# Editing a nanobody against molybdenum cofactor biosynthesis protein B

The nanobody studied here covers a mostly helical surface of bacterial molybdenum cofactor biosynthesis protein B, where nonpolar side chains lie among polar and charged ones.

Target sequence: MIRTAIVTLSDKGSKGEREDKSGEIIRTMLQQINTSIVAYEIIPDEKDLIIKKLREFSKLSDLIITTGGTGVGPRDITPEATRAVIEKELPGFGEAMRMEGMKHTPRAMGSRAVAGIYRQTLIINLPGSPKGVAENLSVVLPVIPHTINLIKGTVTDCAKDREQHPHR

Starting nanobody: EVQLVESGGGLVQPGGSLRLSCAASGFTFRYTNMSWVRQAPGKGLEWIGRINVLGSTDYNPSLKSLVTISRDNSKNTLYLQMNSLRAEDTATYYCARIRYTPDGDMLIWGQGTTVTVSS

Computed backbone of the complex, before any changes:
């Protein structure tokens, strides 16, 4: 069971002025993995708030999915906040999402989405739009369960030594 | 209630072509990655390929030149085009929803449609 947190970055959404359709699509698409949504929050596009929330939710979850703030607009800061939190960057996730998007539009070059690991939590940035969420998440979804298992399994290499008994 | 109903199977001559359809209901088809698999009589399950929500496909290398998977999200329908059919392609064909696990894809199958390739 993958414990998942969803963070929507939206100035209007955080004020209750806008329905979070992208968050709904994430929930729907996550039905393709064995997941439980343990946290969900809409926050404004503020770097320090994003950093705090990512660290907070990492204590509760194996996966954090963000939506919004990945473009080149003056308020778009999600990749910078994510880089401030992660300990290991996974550049292949962002590369795969951009490569798939560029098959359909060259505007995909403008996406600054980042993925990385903080403690034992995988963090993945997605675009803010419903279409962008569906397109990008569908690309990385197949590898998310394996990746999380590897993140946790780096500790299990030591556990294999402890599980070996002389008379097994 | 989730339902996957395959159709378009039947008897076909060697070298022929066939298009299978899969009508999906009870889930949000347009946001779901989908797959085709088959099972020949007395054999295990063979993966044919998968298709993501954008229509990008990934195929079993041994079948890649013979099959094409496509989808029509407006009709909630998945397709499998098969060409140059051989007796060894005789099987029950299933469309499937994909569930991703740490160890690979887990498939939740439809009812199946039988294709018989016979001279």
């Amino acid at each position: 069971m993958i414990r998942t947190a969803i963070v929507t970055l939206s100035d209007k959404g955080s004020k209750g002025e806008r329905e979070d359709k992208s968050g709904e699509i994430i929930r729907t698409m996550l039905q393709q993995i064995n997941t439980s949504i343990v946290a969900y929050e809409i926050i404004p596009d503020e770097k320090d708030l994003i950093i705090k929330k990512l660290r907070e939710f990492s204590k509760l979850s194996d996966l954090i999915i963000t939506t919004g703030g990945t473009g080149v607009g003056p308020r778009d800061i999600t990749p910078e906040a994510t880089r401030a939190v992660i300990e290991k960057e996974l550049p292949g996730f962002g590369e795969a999402m951009r490569m798939e998007g560029m098959k359909h539009t060259p505007r995909a070059m403008g996406s600054r989405a980042v993925a990385g690991i903080y403690r034992q939590t995988l963090i993945i940035n997605l675009p803010g739009s419903p279409k962008g969420v569906a397109e990008n998440l569908s690309v990385v979804l197949p590898v998310i369960p394996h990746t999380i298992n590897l993140i946790k399994g780096t500790v299990t290499d030591c556990a294999k030594d402890r599980e070996q008994h002389p008379h097994r | 209630e989730v339902q996957l109903v395959e159709s378009g199977g039947g008897l076909v001559q060697p070298g022929g072509s066939l298009r299978l359809s899969c009508a999906a209901s009870g889930f949000t088809f347009r946001y779901t990655n989908m797959s085709w698999v088959r099972q020949a009589p007395g054999k295990g399950l063979e993966w044919i390929g998968r298709i993501n929500v954008l229509g990008s496909t990934d195929y079993n290398p041994s079948l890649k030149s013979l099959v094409t998977i496509s989808r029509d999200n407006s009709k909630n329908t998945l397709y499998l085009q098969m060409n140059s059919l051989r007796a060894e392609d005789t099987a029950t064909y299933y469309c499937a929803r994909i569930r991703y696990t740490p160890d690979g894809d887990m498939l939740i199958w439809g009812q199946g449609t039988t294709v018989t390739v016979s001279s």

Residues are numbered sequentially along each chain, without an antibody numbering scheme. All structures and effects on binding come from computational prediction, not measurement.

## Design 1: Ser56→Thr + Ile98→Leu

Binder Ser56, in CDR2, hydrogen-bonds to target Glu100, while Ile98, in CDR3, only grazes target Gln32. The variant's predicted binding is about on par with that of the starting design, which is retained. Threonine keeps the hydrogen bond and adds packing against Glu100, leucine remains peripheral, and binder Tyr31 loses its packing against target Thr28.

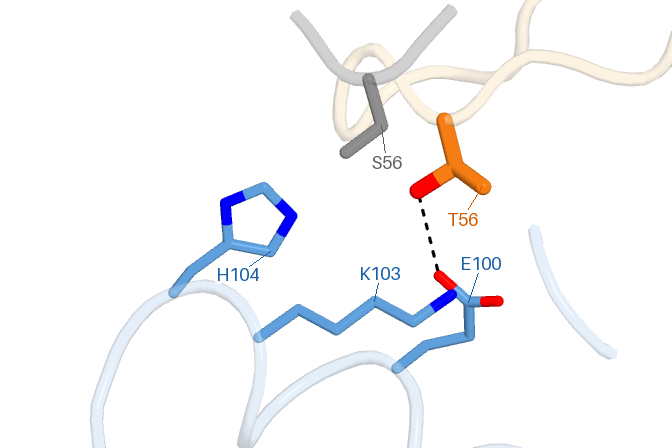
Ser56→Thr beside target Glu100, Lys103 and His104, with the old side chain gray, the new one orange and target residues blue. In every panel, a dashed line is a polar contact in that particular model; some don't hold up in repeat predictions, and the text doesn't count them.

## Design 2: Arg99→Gln

Binder Arg99, in CDR3, lightly brushes the target from Gln31 to Asn34. When this edit is applied, binding should strengthen, making this the best design so far. Gln99 packs against target Gln32 and hydrogen-bonds to the backbone of Gln31 and Gln32. The shorter, neutral side chain probably fits this helix end better than arginine.

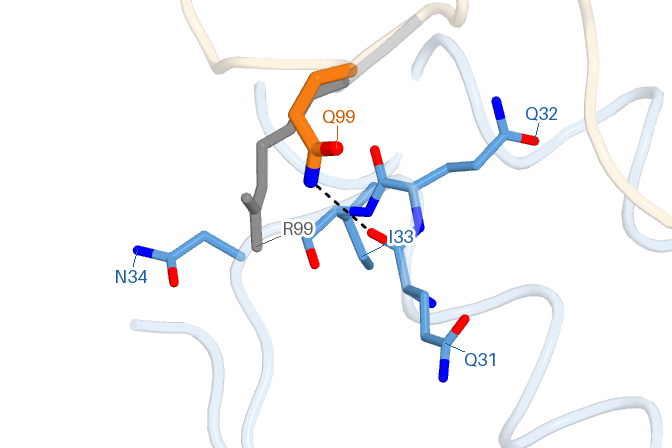
Arg99→Gln beside target Gln31, Gln32, Ile33 and Asn34.

## Design 3: Asn33→His

Binder Asn33, in CDR1, hydrogen-bonds to the backbone of target Ser138 and, through its own backbone, to target Gln32. In the modelled complex, the variant binds about as favorably as Design 2, which stays in place. Histidine bonds to and packs against both residues, but the pose shifts and binder Tyr31 and Val53 lose some packing. Gains and losses plausibly cancel.

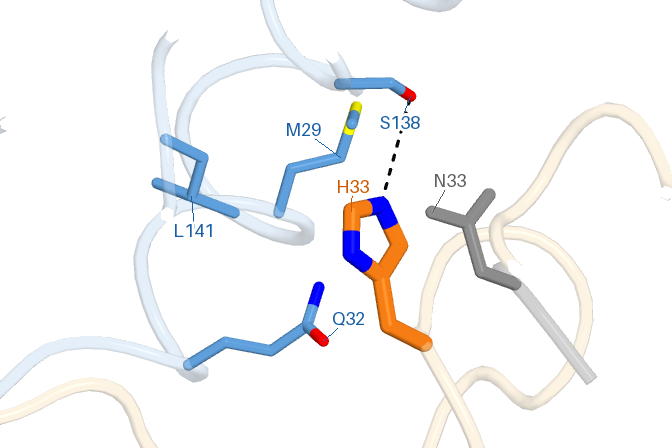
Asn33→His beside target Met29, Gln32, Ser138 and Leu141.

## Design 4: Ser56→Arg + Asp105→Glu

Binder Ser56 hydrogen-bonds to target Glu100, whereas Asp105, in CDR3, has no stable contact. Introducing these edits is predicted to lower binding, and they are set aside. Arg56 forms a salt bridge with Glu100 and bonds to target His104, but lies near the positive target Lys103. Binder Asn33 and Val53 also lose contacts with target Ser138, so the salt bridge may come at too high a price.

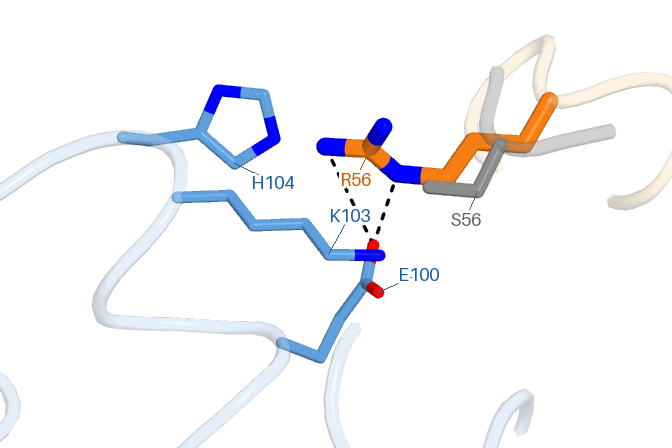
Ser56→Arg beside target Glu100, Lys103 and His104.

## Design 5: Ser56→Arg

Here only the serine bonded to target Glu100 changes. Predicted binding is weaker than that of Design 2, so arginine alone is unfavorable in this background. The salt bridge, the approach to target Lys103 and the lost contacts with target Ser138 all recur, suggesting a similar trade.

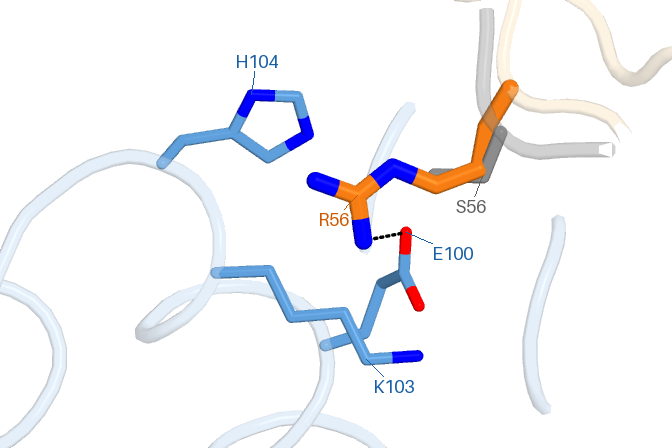
The single Ser56→Arg edit near target Glu100, Lys103 and His104.

## Design 6: Ser56→Tyr + Pro102→Thr

Binder Ser56 bonds to target Glu100. Pro102, in CDR3, rests against target Pro145 and Asn149, with its backbone bonded to His146. When both edits are applied, binding should weaken greatly, so Design 2 stands. No reliable pose emerges. Losing proline's rigid ring may unsettle the loop, or tyrosine may be hard to accommodate, but the effects cannot be separated.

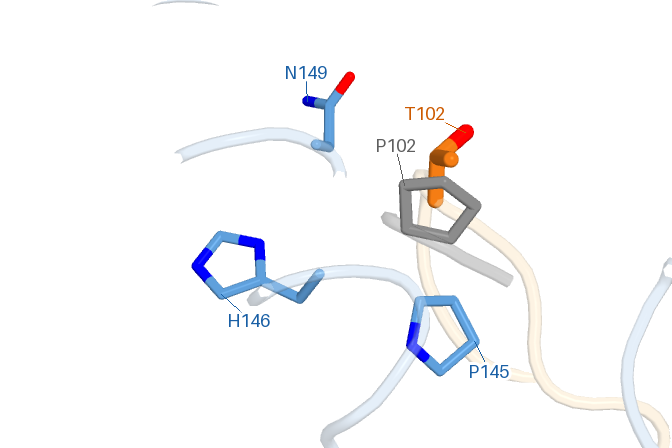
Pro102→Thr laid onto the earlier design's pose, beside target Pro145, His146 and Asn149.

## Design 7: Val53→Ile

Binder Val53, in CDR2, sits against target Met29 and Ser138. In the modelled complex, the variant binds less favorably than the best design so far. Isoleucine also reaches target Ala134, but binder Asn33 loses its bond to the Ser138 backbone. Even one extra carbon may crowd this spot.

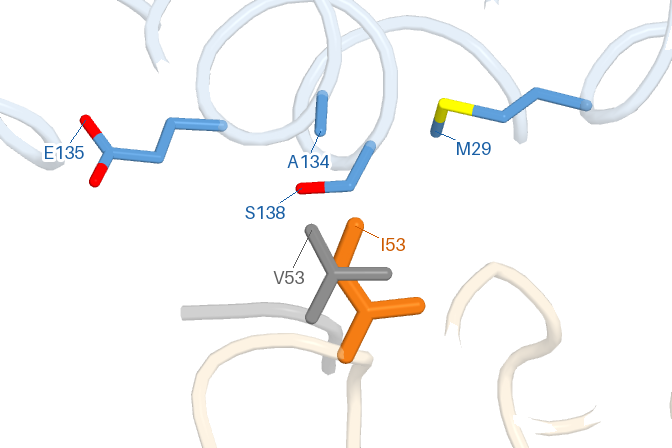
Val53→Ile beside target Met29, Ala134, Glu135 and Ser138.

## Design 8: Leu54→Arg + Arg97→Leu

Binder Leu54 lies against target Glu100, His104 and Glu135, and binder Arg97 bonds to the backbone of target Gln31. Introducing these edits is expected to leave binding about the same, and neither is kept. In a shifted pose, Arg54 forms a salt bridge with Glu135 and bonds to His104, but approaches the like charge of target Lys131. Leu97 makes no lasting contact, which may offset any gain.

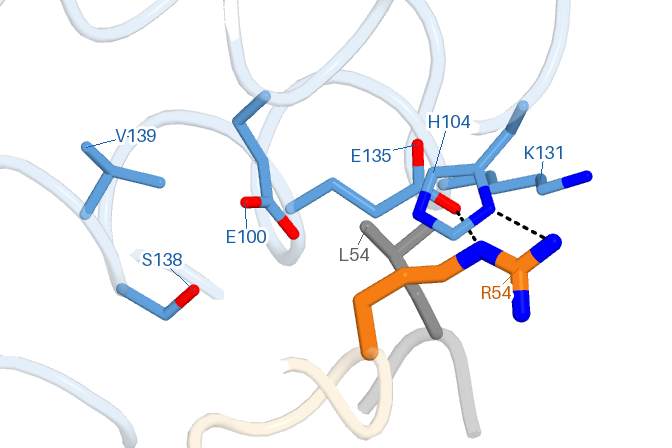
Leu54→Arg among target residues including His104, Lys131 and Glu135.

## Design 9: Val53→Trp

The binder valine against target Met29 and Ser138 now becomes a large aromatic residue. Predicted binding is far weaker than that of Design 2. The binder cannot be placed with confidence, probably because the indole ring needs more room than these helices allow.

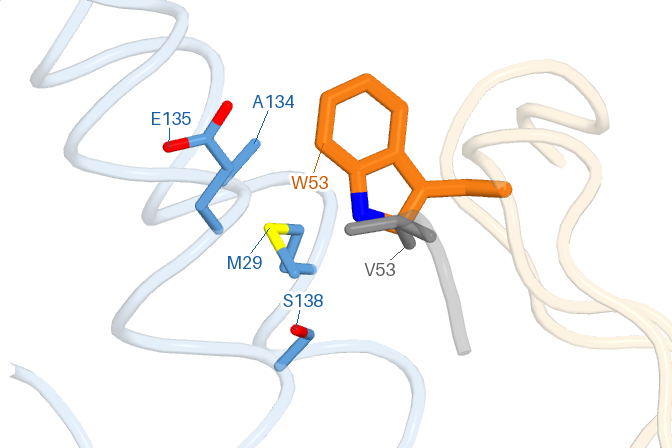
Val53→Trp with target Met29, Ala134, Glu135 and Ser138.

## Design 10: Asn33→Asp + Gln99→Met

Binder Asn33 bonds to target Gln32 and Ser138, and Gln99 to the target backbone at Gln31 and Gln32. With both edits applied, binding should strengthen, and this becomes the best design so far.

Asp33 keeps its backbone bond to Gln32 and now packs against it, while Met99 exchanges hydrogen bonds for packing that extends to target Ile33. The bond to Ser138 disappears, as does that between binder Ser56 and target Glu100. A closer fit around Gln32 may explain the gain, though neither edit can be credited alone.

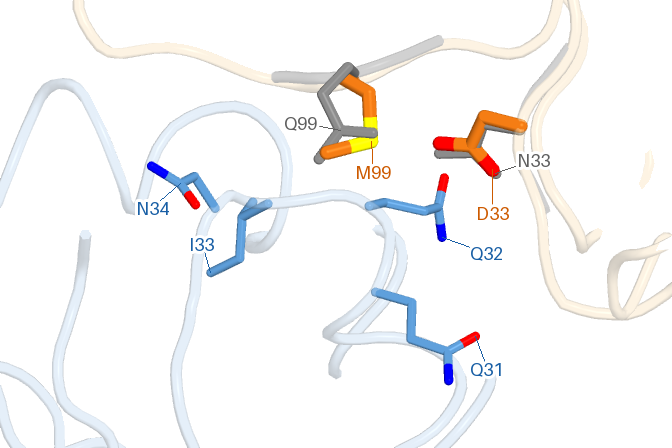
Gln99→Met and Asn33→Asp beside target Gln31 to Asn34, with the old binder laid onto the new pose.

## Design 11: Asp33→His + Val53→Leu

Binder Asp33 holds target Gln32, while Val53 now only skims target Met29, Gln32, Ala134 and Ser138. In the modelled complex, the variant binds less favorably than Design 10. His33 adds packing against Ser138, Leu53 presses on Met29, Ala134 and Ser138, and the pose shifts. The added contacts may reflect crowding, and losing the aspartate could also matter.

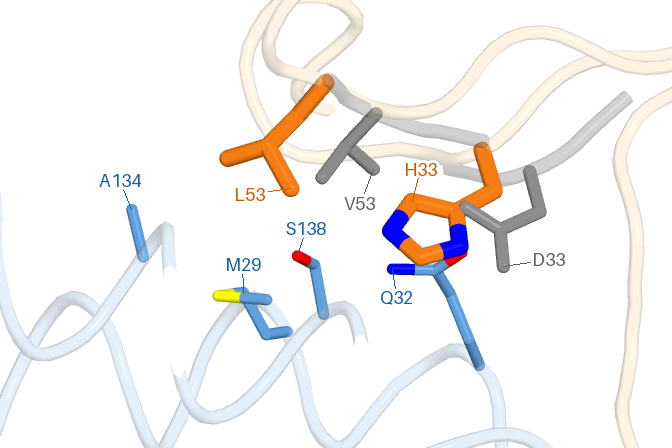
Val53→Leu and Asp33→His beside target Met29, Gln32, Ala134 and Ser138.

## Design 12: Ser56→Arg + Asp105→Glu

In Design 10, binder Ser56 has no stable partner, and Asp105 merely brushes target Arg162, Glu163 and Gln164. Introducing the pair is predicted to raise binding, and both edits are carried forward.

Arg56 forms a salt bridge with target Glu100 and packs against target Lys103 despite their like charges. Glu105 makes no lasting contact, so arginine is the likelier contributor, although it is not isolated here. The same pair is unfavorable in Design 4. Perhaps it now costs less because the serine hydrogen bond and the target Ser138 contacts lost there are already absent.

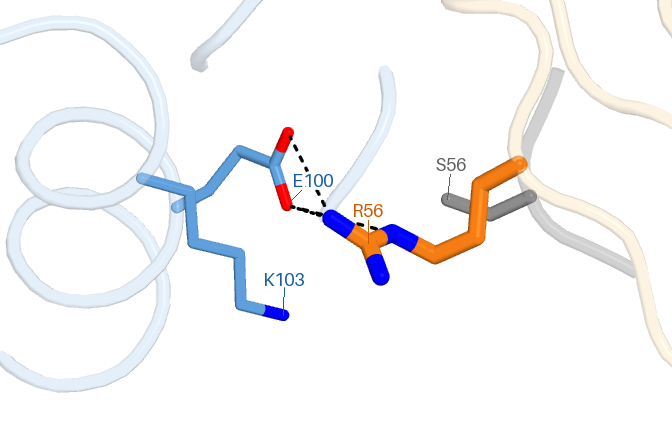
Ser56→Arg beside target Glu100 and Lys103.

## Design 13: Thr32→Val + Tyr100→Arg

Binder Thr32 grazes target Gln32. Binder Tyr100 packs against target Gln32 and Pro142 and shares a main-chain hydrogen bond with Gln32. The variant's predicted binding is far weaker than that of Design 12. Val32 remains marginal, while Arg100 keeps the bond and the Pro142 contact but packs against target Ile33 instead of Gln32. A charge probably suits this largely nonpolar patch poorly, though the valine may contribute.

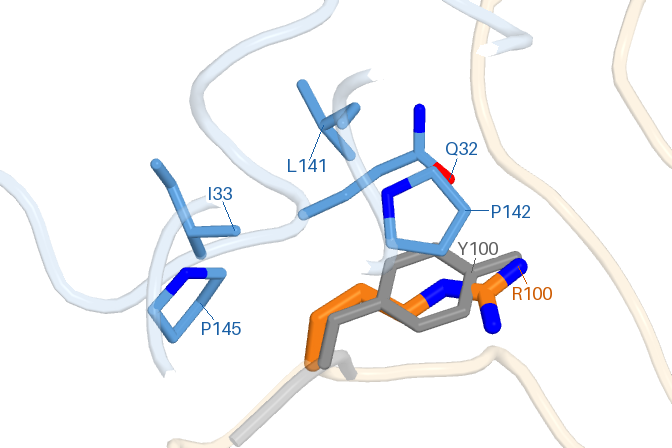
Tyr100→Arg beside target Gln32, Ile33, Leu141, Pro142 and Pro145.

## Design 14: Met99→Gln

Binder Met99 lies against target Gln32 and Ile33. When glutamine is restored, binding should persist about unchanged, and methionine stays. Gln99 packs against Gln32 and bonds to the backbone of target Gln31, apparently an even exchange. This hints that Asp33 matters to the gain in Design 10, although the background differs.

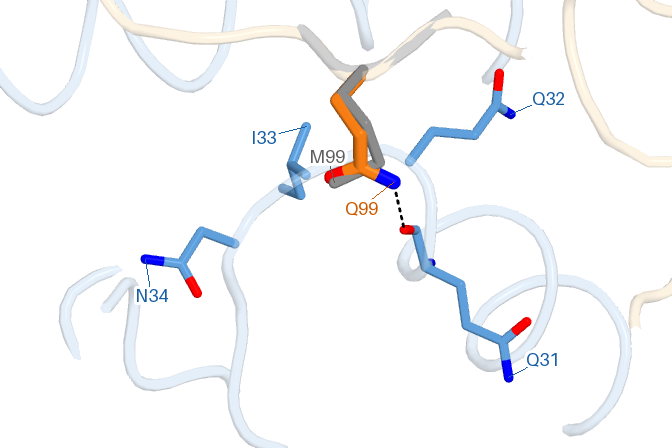
Met99→Gln beside target Gln31, Gln32, Ile33 and Asn34.

## Design 15: Asp33→Asn + Arg56→Ser

Binder Asp33 packs against target Gln32, and Arg56 pairs with target Glu100. In the modelled complex, the variant with both starting residues restored binds far less favorably than Design 12. Asn33 keeps only its backbone bond, and Ser56 offers a hydrogen bond in place of the salt bridge. The size of the loss suggests that Asp33 and Arg56 are valuable together, without revealing the share of each.

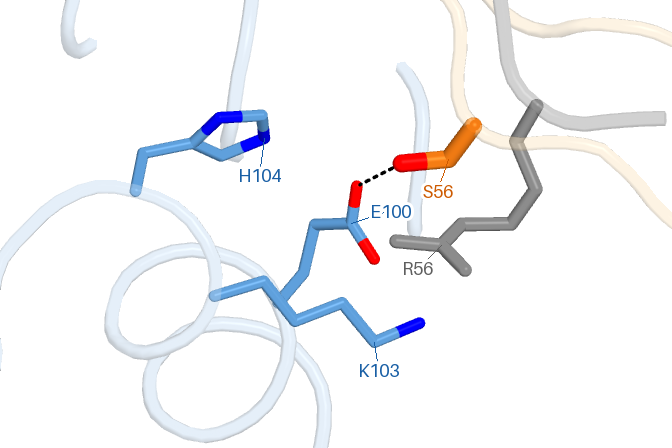
Arg56→Ser beside target Glu100, Lys103 and His104.

## Design 16: Tyr31→Trp + Asp103→Asn

Binder Tyr31, in CDR1, covers target Ile25, Thr28 and Met29, and Asp103, in CDR3, bonds to target Thr156. Introducing these edits is expected to leave binding essentially intact, and Design 12 is retained. Trp31 keeps the tyrosine's contacts and reaches target Ala134, while Asn103 lets go of Thr156. The changes may offset each other, or both may matter little.

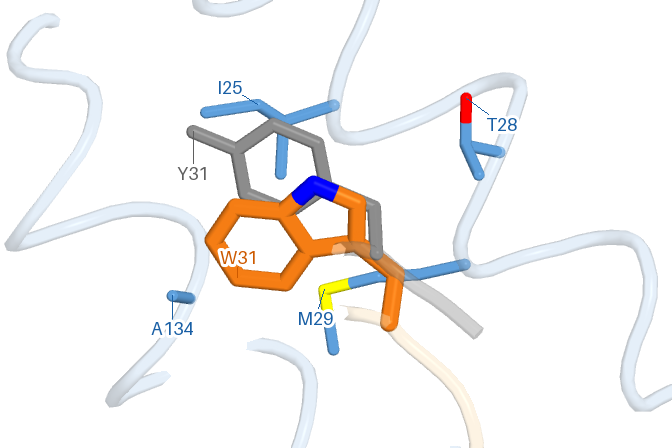
Tyr31→Trp beside target Ile25, Thr28, Met29 and Ala134.

## Design 17: Asp33→Gly + Met99→Phe

Binder Asp33 and Met99 both pack against target Gln32, with methionine also touching target Ile33. Predicted binding for this variant is weaker than that of the best design so far. Glycine keeps the backbone bond but has no side chain to pack, while phenylalanine extends to target Asn34. Either the missing aspartate or the rigid ring could be responsible.

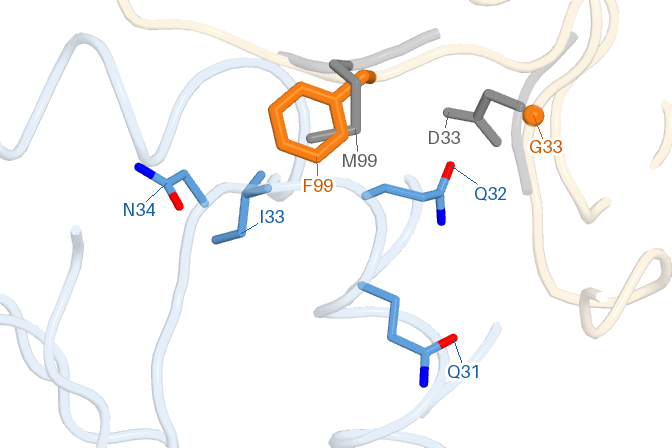
Met99→Phe and Asp33→Gly beside target Gln31, Gln32, Ile33 and Asn34.

## Design 18: Val53→Ala + Arg56→Phe

Binder Val53 lightly touches target Met29, Gln32, Ala134 and Ser138, while Arg56 pairs with target Glu100. When these edits are applied, binding should weaken, so neither is kept. Alanine grazes only Ser138, and phenylalanine lies against target Glu100, Lys103 and His104. Aromatic packing probably substitutes poorly for the salt bridge, though shrinking the valine may also cost something.

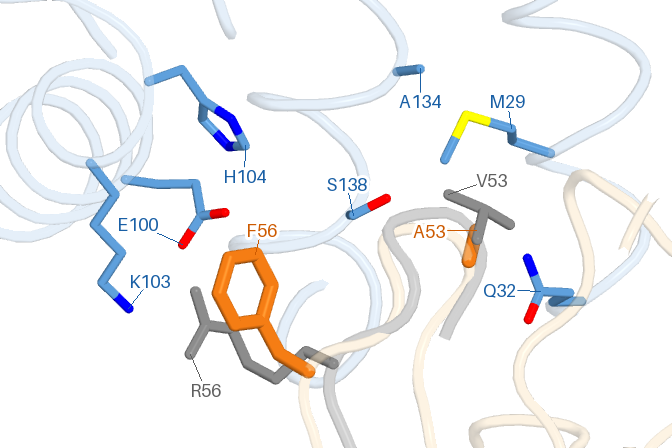
Arg56→Phe and Val53→Ala among target residues including Glu100, Lys103, His104 and Ser138.

## The final design

The best design overall is Design 12, carrying Asn33→Asp + Ser56→Arg + Arg99→Met + Asp105→Glu. It is predicted to bind far better than the starting nanobody, with a confidently modelled interface.

Final sequence: EVQLVESGGGLVQPGGSLRLSCAASGFTFRYTDMSWVRQAPGKGLEWIGRINVLGRTDYNPSLKSLVTISRDNSKNTLYLQMNSLRAEDTATYYCARIMYTPDGEMLIWGQGTTVTVSS

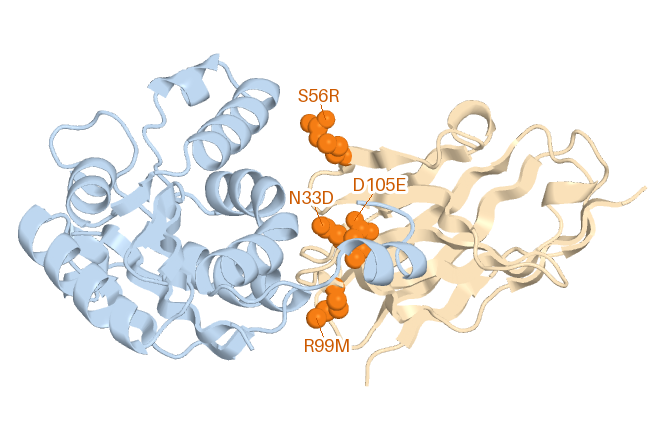
The whole final complex, with the target pale blue, the binder pale orange and side chains that differ from the start as orange spheres.

## What this target wants from a binder

The predictions favor an interface built around target Gln32, which hydrogen-bonds to the binder backbone at positions 31, 33 and 100. They prefer methionine or glutamine at binder position 99, and aspartate at 33 together with arginine at 56, facing target Glu100. That arginine depends on context, being favored only once Asp33 and Met99 have been introduced.

Around this center, the favored binder places an aromatic ring at 31 over target Ile25, Thr28 and Met29, Tyr100 against target Pro142, and Pro102 against target Pro145 and Asn149. Binder positions 54 and 103 make contacts but appear more tolerant.

The predictions argue against enlarging binder Val53. They also caution against arginine at 100 or threonine at 102, although each appears only alongside another edit. Added contacts alone are a poor guide, since a larger side chain can disturb those its neighbors already make.